Reshaping a nanobody against a DUF4397 protein

The surface this nanobody covers is a patch of strands and loops on a DUF4397 domain-containing protein from Bacteroidales. It offers a tyrosine and several aliphatic side chains, a loop with two consecutive prolines, and a few charged residues. All structures and binding outcomes here are computed predictions, and none has been checked by experiment.

Target sequence: MRTFLKIGLCLLLAAGFFACEKDETPTTGRVKVSCKSSDGLKSFIIYTDVEPPKNIIYTKENPQDNFSVDFNPGNYIYTFVKSSGTSSGLEMFQIRAGRTTKISYNNGSPTIDY

Starting nanobody, 115 residues: QVQLQESGGGLVQAGGSLRLSCAASGSTVSDNLMTWYRQAPGKQREWVATMFPGGYLKYASSVEGRFTLSRDNAKNTVYLQMNSLKPEDTAVYYCNLNTIDGDYWGQGTQVTVSS

The two are predicted to dock like this:
């Protein structure tokens, strides 16, 4: 642990001085997924981008509306799965620290915006 | 408790065919990654093929065109159809189910291809 002279909890208090102890450089990025209830989605799944394919790292079950999730920077694969059982295929995407990657289902033609 | 049971292995002549089955309980095959691996004596375990949720398929280059994955969701079972078998396909074949919570393995089924 670094030396937080625990001024720590942003305090308040009698003899207290405000001391902001923390300046965090972002270590994660965000993926923001756009979809809607009429899309008929069973799931949205993220995998690590490795060969051989393995490691589901995120599943959003029954997505009905927009949602977001944070991950470490890196390369990933996503897929949308419809209630019919078909999928959008495997699509690679990137997450960068402090940035938001936007994935839109776009009526079955998914798009990525960085 | 997730359990996987492989079956369908056996002895077959080169050029022949076998169909392996992996029946799962305690987890749904269509919601997870279903992978076949194989391991010959003295060798490292080798990836063979993966079925993704939603049915997308990937194969190792050594088996592509000869092996085919499929599944029967009502039986919660994944199949590996192996055609044009070669002696180098001889191995114990393992089924793997990968979930957000971890990996689950079957006990394996022996496939032996004689020349």
């Amino acid at each position: 642990m670094r030396t937080f002279l625990k001024i720590g909890l942003c305090l308040l208090l009698a003899a207290g001085f405000f001391a902001c102890e923390k300046d965090e450089t972002p270590t994660t990025g965000r993926v923001k997924v756009s979809c809607k209830s009429s899309d008929g989605l069973k799931s949205f799944i993220i995998y690590t981008d490795v060969e051989p394919p393995k490691n589901i790292i995120y599943t959003k079950e029954n997505p009905q509306d927009n949602f977001s999730v944070d991950f470490n920077p890196g390369n990933y694969i996503y897929t949308f799965v419809k209630s019919s059982g078909t999928s959008s295929g495997l699509e690679m995407f990137q997450i960068r620290a402090g940035r938001t990657t936007k994935i839109s289902y776009n009526n079955g033609s998914p798009t990525i915006d960085y | 408790q997730v359990q996987l049971q492989e079956s369908g292995g056996g002895l077959v002549q080169a050029g022949g065919s076998l169909r392996l089955s992996c029946a799962a309980s305690g987890s749904t095959v269509s919601d997870n990654l279903m992978t076949w691996y194989r391991q010959a004596p003295g060798k490292q375990r080798e990836w063979v093929a993966t079925m993704f949720p939603g049915g997308y398929l990937k194969y190792a280059s050594s088996v592509e065109g000869r092996f085919t994955l499929s599944r029967d969701n009502a039986k919660n079972t994944v199949y590996l159809q192996m055609n044009s078998l070669k002696p180098e396909d001889t191995a114990v074949y393992y089924c793997n189910l990968n979930t957000i919570d971890g990996d689950y393995w079957g006990q394996g089924t022996q496939v032996t291809v004689s020349s």

In the starting model, CDR1 contributes a salt bridge from D31 to target K42, and L33 lies against target Y47 and K54 to I56. In CDR2, F52 meets target Y47, P53 and L90, while K58 pairs with target E51. CDR3 reaches the backbone of target I56 through N98, and framework W47 rests on the target's proline loop.

Substitutions always refer to the binder. Each variant is made from, and compared with, the best design so far, called the template.

1. Is the variant with F52L, K58Y and T99D worth pursuing? Result: yes, it is predicted to bind better, and it becomes the template. Binder L52 keeps the phenylalanine's contacts with target Y47, P53 and L90. Position 58 gives up its salt bridge and its contact with target L90, instead laying a ring along target E51, P52 and P53. Position 99 only grazes target I56, before and after. An aromatic ring plausibly suits the prolines, but no single substitution can take the credit.

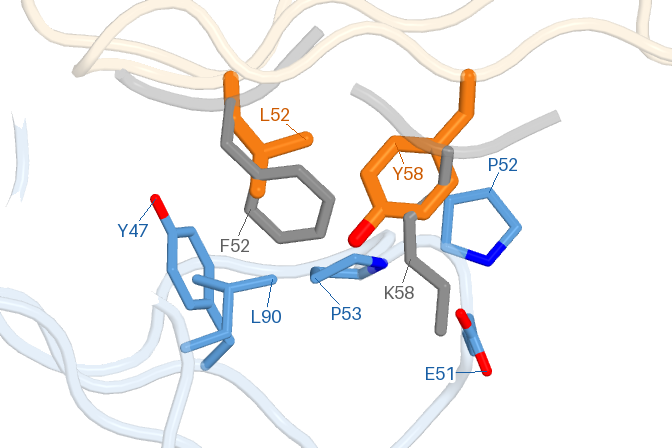
F52L and K58Y beside target Y47, E51, P52, P53 and L90, with old side chains gray, new ones orange and target residues blue. Throughout, dashed lines are the polar contacts of just the one model drawn; the text follows the consensus of the predictions, so the two can differ.

2. What is the verdict on G54Q: a help, a hindrance or neither? Result: a major hindrance to predicted binding. The glycine sits just within reach of target V81 and G85 to S87. Glutamine adds hydrogen bonds to target Y47 and T79 and leans on S87, so the contacts alone do not explain the loss.

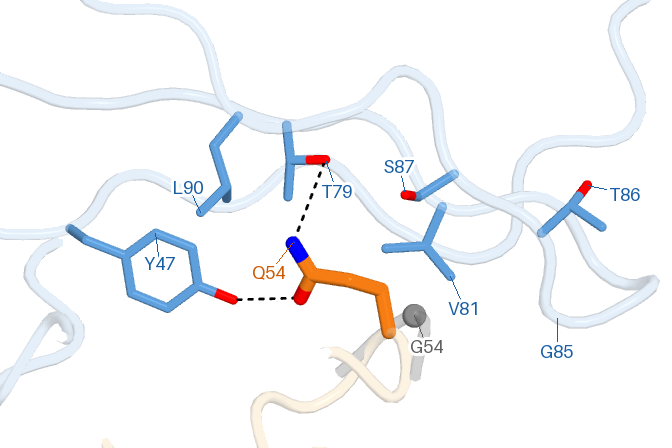
G54Q among target Y47, T79, V81 and S87.

3. How would binding shift if the binder took on D103N? Result: it is predicted to weaken sharply. The aspartate only skims target K54 and N55, and the asparagine skims just N55. Losing a negative charge near the target lysine may matter, though such faint contacts leave the cause uncertain.

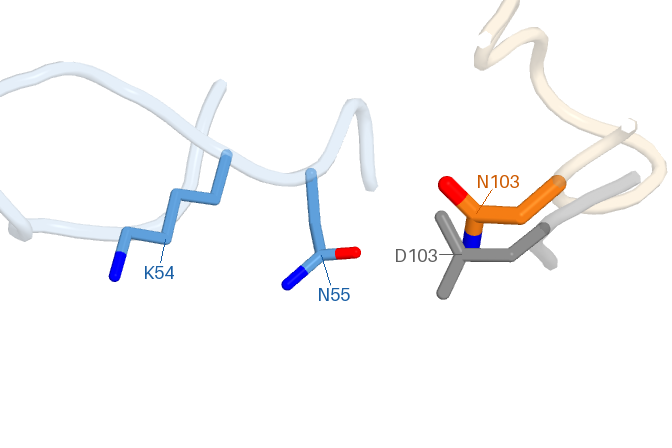
D103N near target K54 and N55.

4. True or false: L33A would cost the binder some binding. Result: false, predicted binding is about the same, and the template stays. Leucine touches target Y47 and P53 through I56, whereas alanine reaches only K54. New contacts elsewhere, including binder W47 against target K54, may compensate.

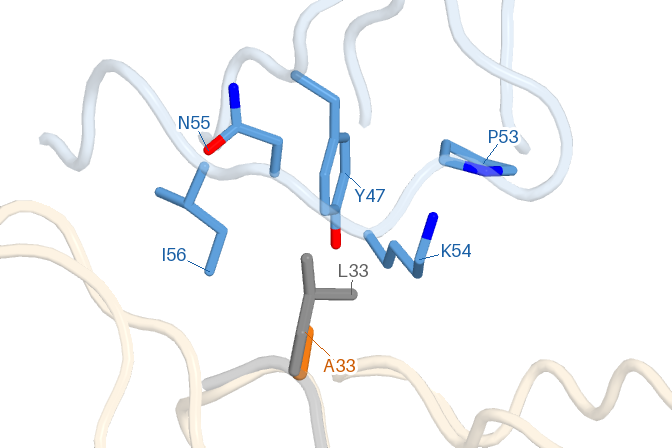
L33A facing target Y47 and P53 through I56.

5. Is the Y56I variant a stronger binder than the template? Result: yes, it is modelled as stronger, and Y56I is carried forward. Tyrosine lies against target G89 and L90, while isoleucine keeps only L90. A compact aliphatic group may suit that leucine better, although no added contact accounts for the gain.

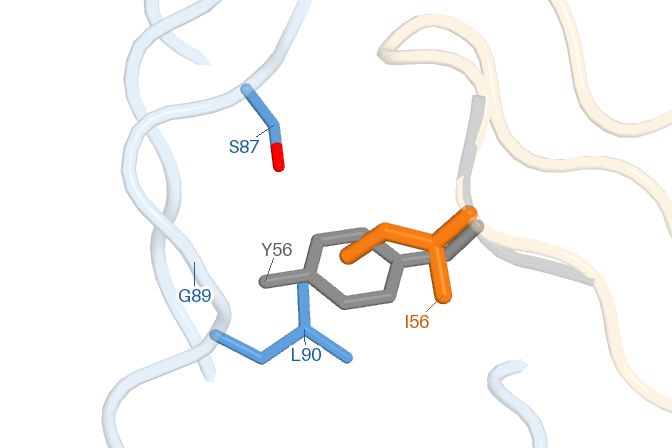
Y56I beside target S87, G89 and L90.

6. Is the combination of L33F, G54D and G55T a favorable change? Result: no, it is predicted to be highly unfavorable. In the template, binder L33 is nestled against the target and both glycines lightly brush the region around target G85. The variant cannot be placed reliably, so its contacts are unknown and the blame cannot be divided from this variant alone.

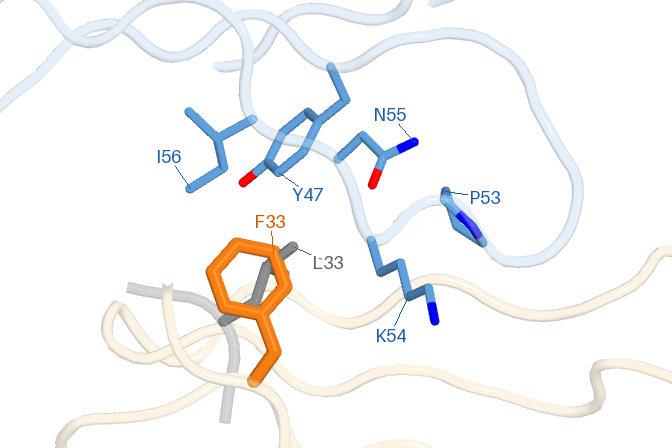
L33F, from the triple variant, with target Y47 and P53 through I56.

7. Is L33F worth pursuing on its own? Result: no, it is expected to bind far worse. Leucine's contacts with target Y47 and P53 through I56 give way to a complex too uncertain to interpret. The phenyl ring is probably too bulky for this spot, and it is enough to cause a large loss with both glycines intact.

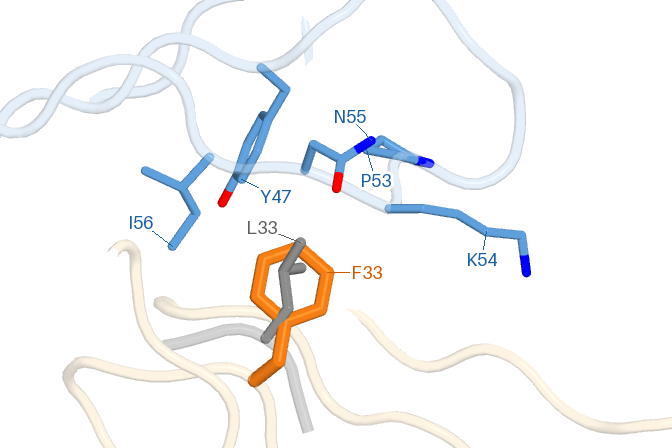
L33F alone, with target Y47 and P53 through I56.

8. Does G54Q help, hinder or do neither now that the template carries Y56I? Result: it again hinders predicted binding severely. Glutamine replaces glycine's glancing contacts with a hydrogen bond to target Y47 and packing against V81 and S87. Binder L33 loses touch with target P53, hinting that making room for the side chain disturbs the fit nearby.

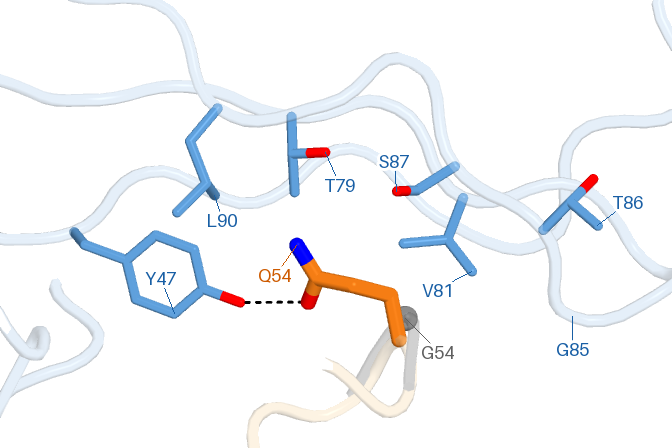
G54Q in the Y56I template, near target Y47, V81 and S87.

9. How would binding shift with L33I? Result: it is predicted to strengthen, and this variant becomes the template. Isoleucine meets the same target residues as leucine: Y47 and P53 through I56. Elsewhere, binder T50 gains contact with target P52, and binder I56 with target S87. Branching closer to the backbone may let the surfaces settle together more snugly.

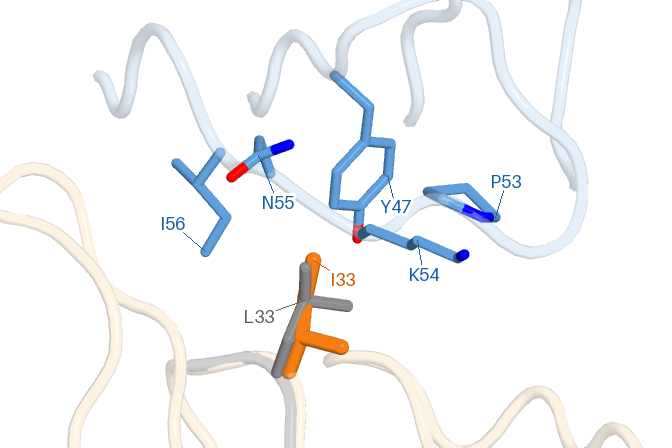
L33I against target Y47 and P53 through I56.

10. True or false: D31I would give up some binding. Result: true, the prediction is for weaker binding. Isoleucine still touches target K42 but cannot form the aspartate's salt bridge, and binder T50 loses target P52. The lysine appears to be better served by an opposite charge than by a greasy neighbor.

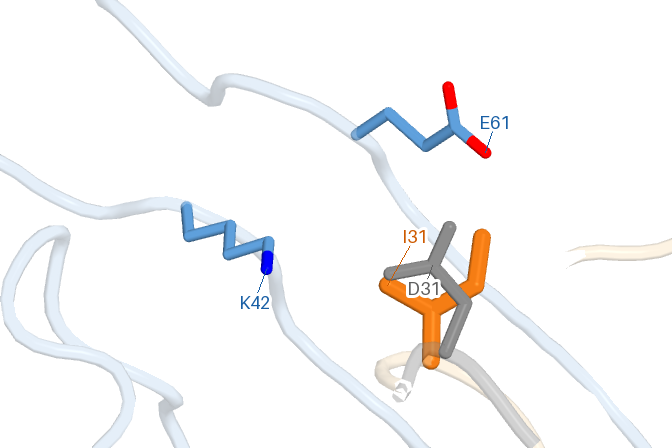
D31I with target K42 and E61.

11. Does the Y58D variant bind more strongly than the template? Result: no, it is modelled as weaker. Tyrosine hydrogen-bonds to target E51 and covers E51, P52 and P53, while aspartate hardly reaches P52. The likely costs are the lost ring surface and a negative charge brought near the target's glutamate.

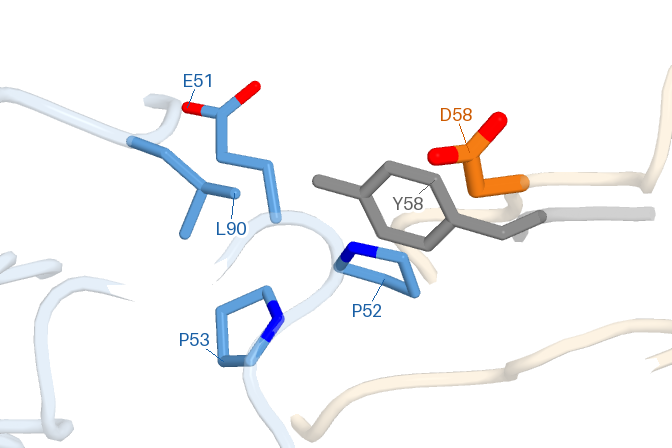
Y58D beside target E51, P52, P53 and L90.

12. Would G54E be favorable for binding? Result: no, it is computed to be very unfavorable. In this template, the glycine forms a backbone-to-backbone hydrogen bond with target S87. Glutamate trades that for a hydrogen bond to target Y47 and contact with Y47 and S87, while binder S30, I33 and I56 all lose contacts. The side chain seems to fit only at its neighbors' expense.

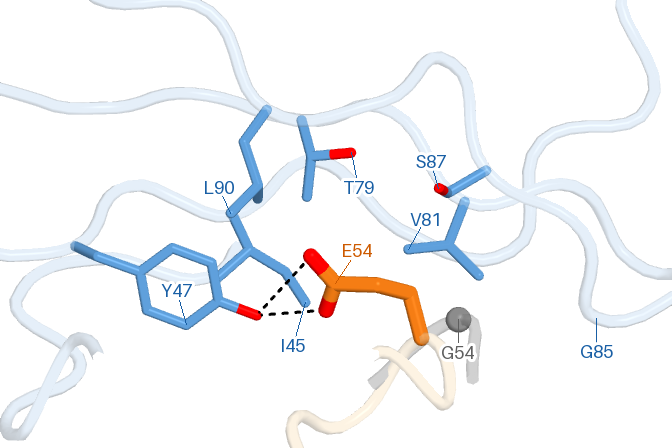
G54E among target I45, Y47, V81 and S87.

13. Is the variant combining P53R, G54P and Y58R worth taking further? Result: no, it is predicted to bind far worse. The original residues supply contact with target I45, the backbone bond to target S87 and the ring over the target's prolines. No dependable binding arrangement emerges for the variant, and any of the three substitutions could be responsible.

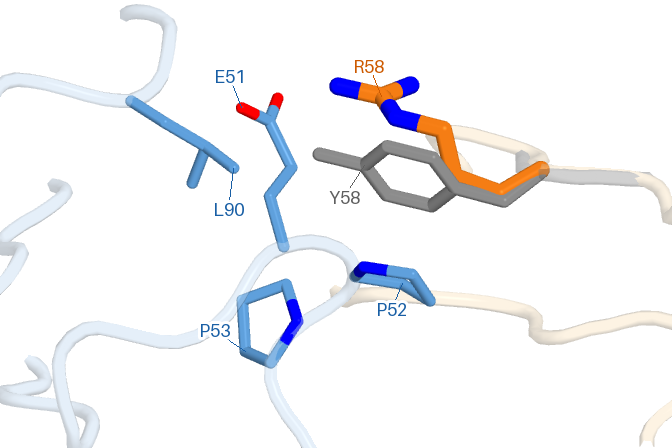
Y58R near target E51, P52 and P53, with the variant laid onto the template's pose.

14. Are G54E, D99N and I100L together a help, a hindrance or neither? Result: a hindrance to predicted binding. Binder E54 again swaps the backbone bond to target S87 for a hydrogen bond to target Y47. Position 99 stays marginal, and binder L100 keeps target I56 and I57 while adding target Y58. The loss is milder than with G54E alone, so one or both CDR3 substitutions may offset part of it.

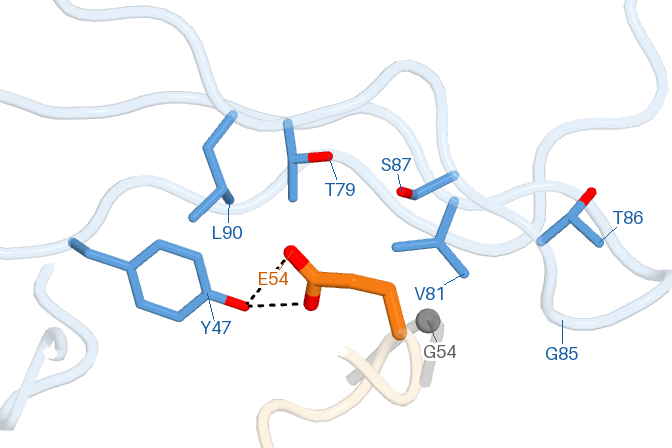
G54E, from the triple variant, near target Y47, T79, V81 and S87.

15. What would happen to binding if the binder took on N98K? Result: it is expected to weaken greatly. Asparagine hydrogen-bonds to target N55 and to the backbone of target K54 and I56, whereas the lysine variant has no trustworthy docked model. A short amide can both donate and accept hydrogen bonds, a role that the longer, donor-only lysine probably cannot fill.

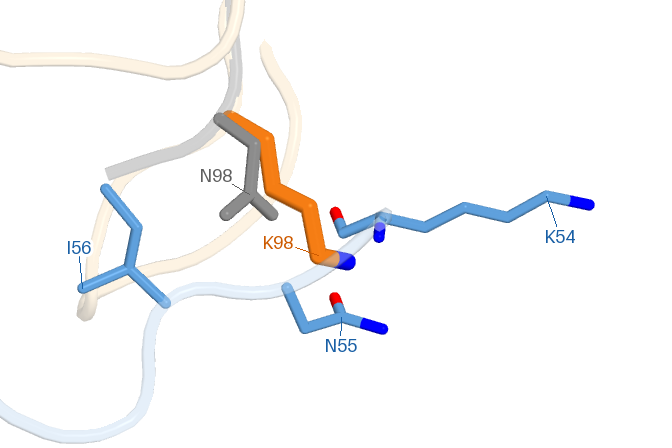
N98K by target K54, N55 and I56, with the variant overlaid on the template's pose.

16. True or false: I56V would weaken binding. Result: false, predicted binding is roughly retained, and the template keeps isoleucine. That residue contacts target S87, G89 and L90, while valine merely brushes S87. Binder Y58 also loses its hydrogen bond to target E51. The contacts do not explain why this costs so little.

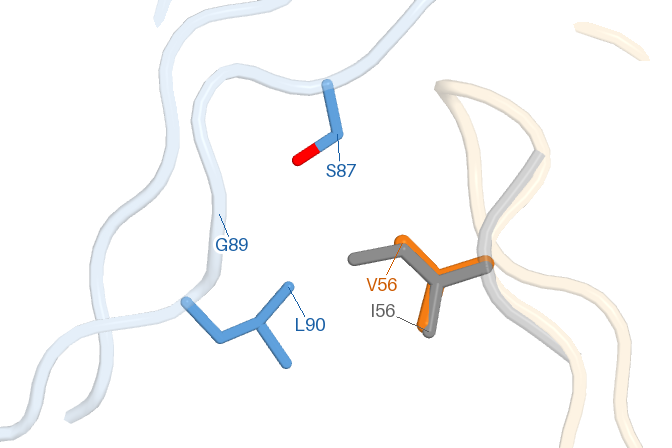
I56V beside target S87, G89 and L90.

17. Is the variant with S30E, G54Q and N98Q stronger than the template? Result: no, it is predicted to be much weaker. All three original residues make hydrogen bonds: S30 to target K42, G54 to target S87, and N98 to target K54 through I56. The variant's placement is too uncertain to show what replaces them. G54Q is harmful alone in earlier templates, but its share here is not isolated.

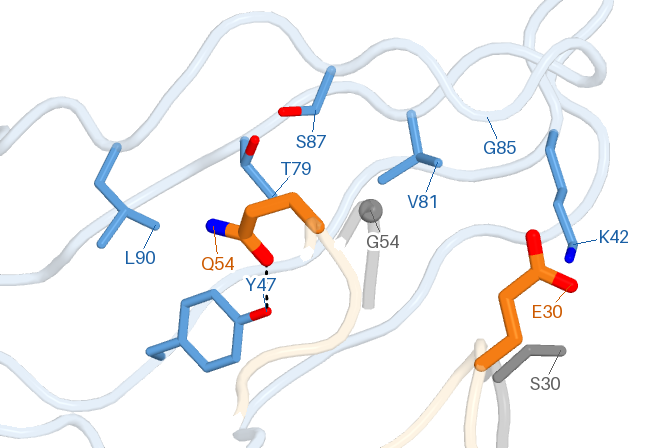
G54Q and S30E with target K42, Y47, V81 and S87.

18. Is G54S a favorable change for binding? Result: no, the prediction is strongly unfavorable. Where glycine bonds to the backbone of target S87, serine leaves the binder without a convincing position on the target. Since even this small side chain is costly, the site may need glycine's lack of bulk or its unusual backbone freedom.

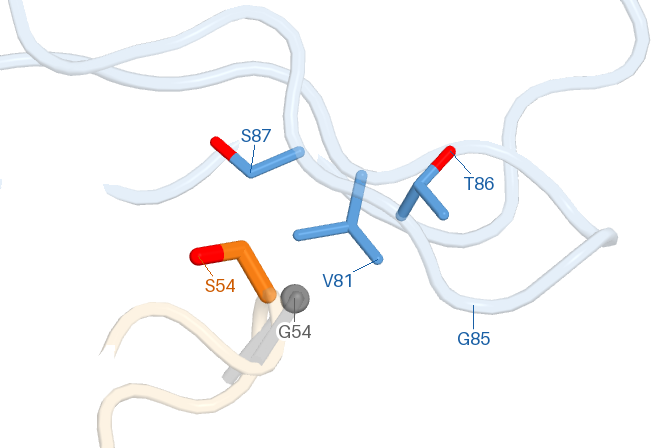
G54S near target V81 and G85 to S87, with the variant superimposed on the template's pose.

19. Is the T50V variant worth pursuing? Result: not for binding, which is predicted to be about unchanged, so the template stays. Valine keeps threonine's contact with target P52 and adds K54. Against that, binder I33 loses target P53, and binder S30 and Y58 lose their hydrogen bonds, so gains and losses may cancel.

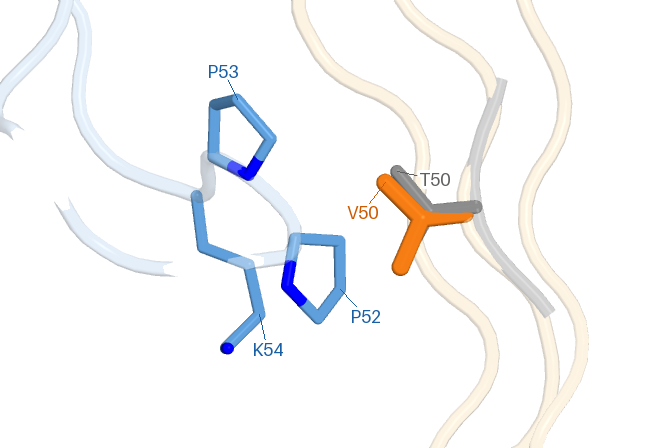
T50V next to target P52, P53 and K54.

The best design overall is variant 9, which carries L33I, F52L, Y56I, K58Y and T99D. Its interface is modelled with confidence, and its predicted binding is far better than that of the starting nanobody.

Final sequence: QVQLQESGGGLVQAGGSLRLSCAASGSTVSDNIMTWYRQAPGKQREWVATMLPGGILYYASSVEGRFTLSRDNAKNTVYLQMNSLKPEDTAVYYCNLNDIDGDYWGQGTQVTVSS

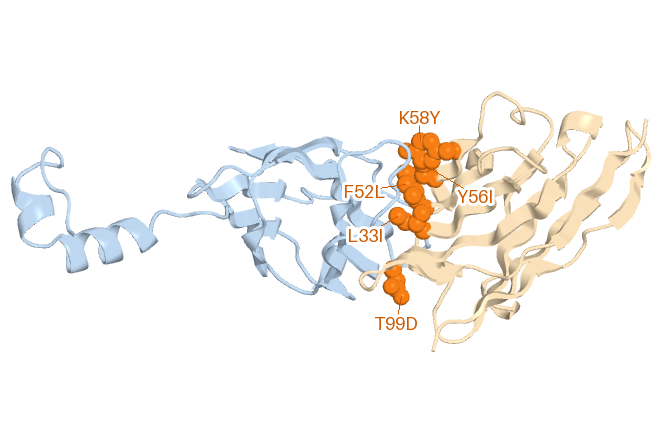
The whole final complex, with the target pale blue, the binder pale orange and side chains that differ from the start as orange spheres.

So what does this target want from a binder? Around target Y47 and the stretch from P53 to I56, the predictions favor a medium-sized aliphatic residue at binder position 33. Isoleucine does best, alanine matches leucine, and phenylalanine is one to avoid. Binder L52 and I100 extend the nonpolar contact, though neither is tested alone. Near target L90, binder position 56 does better with isoleucine than with tyrosine, and valine serves about as well as isoleucine. Over the target's prolines, position 58 favors tyrosine over aspartate.

Among the binder's polar residues, the predictions favor keeping D31 opposite target K42, the short amide of N98 against the backbone of target K54 and I56, and D103 despite its faint contacts. Above all, they favor glycine at binder position 54, beside target S87. Every variant that puts a side chain there fares worse, even when that side chain makes new hydrogen bonds.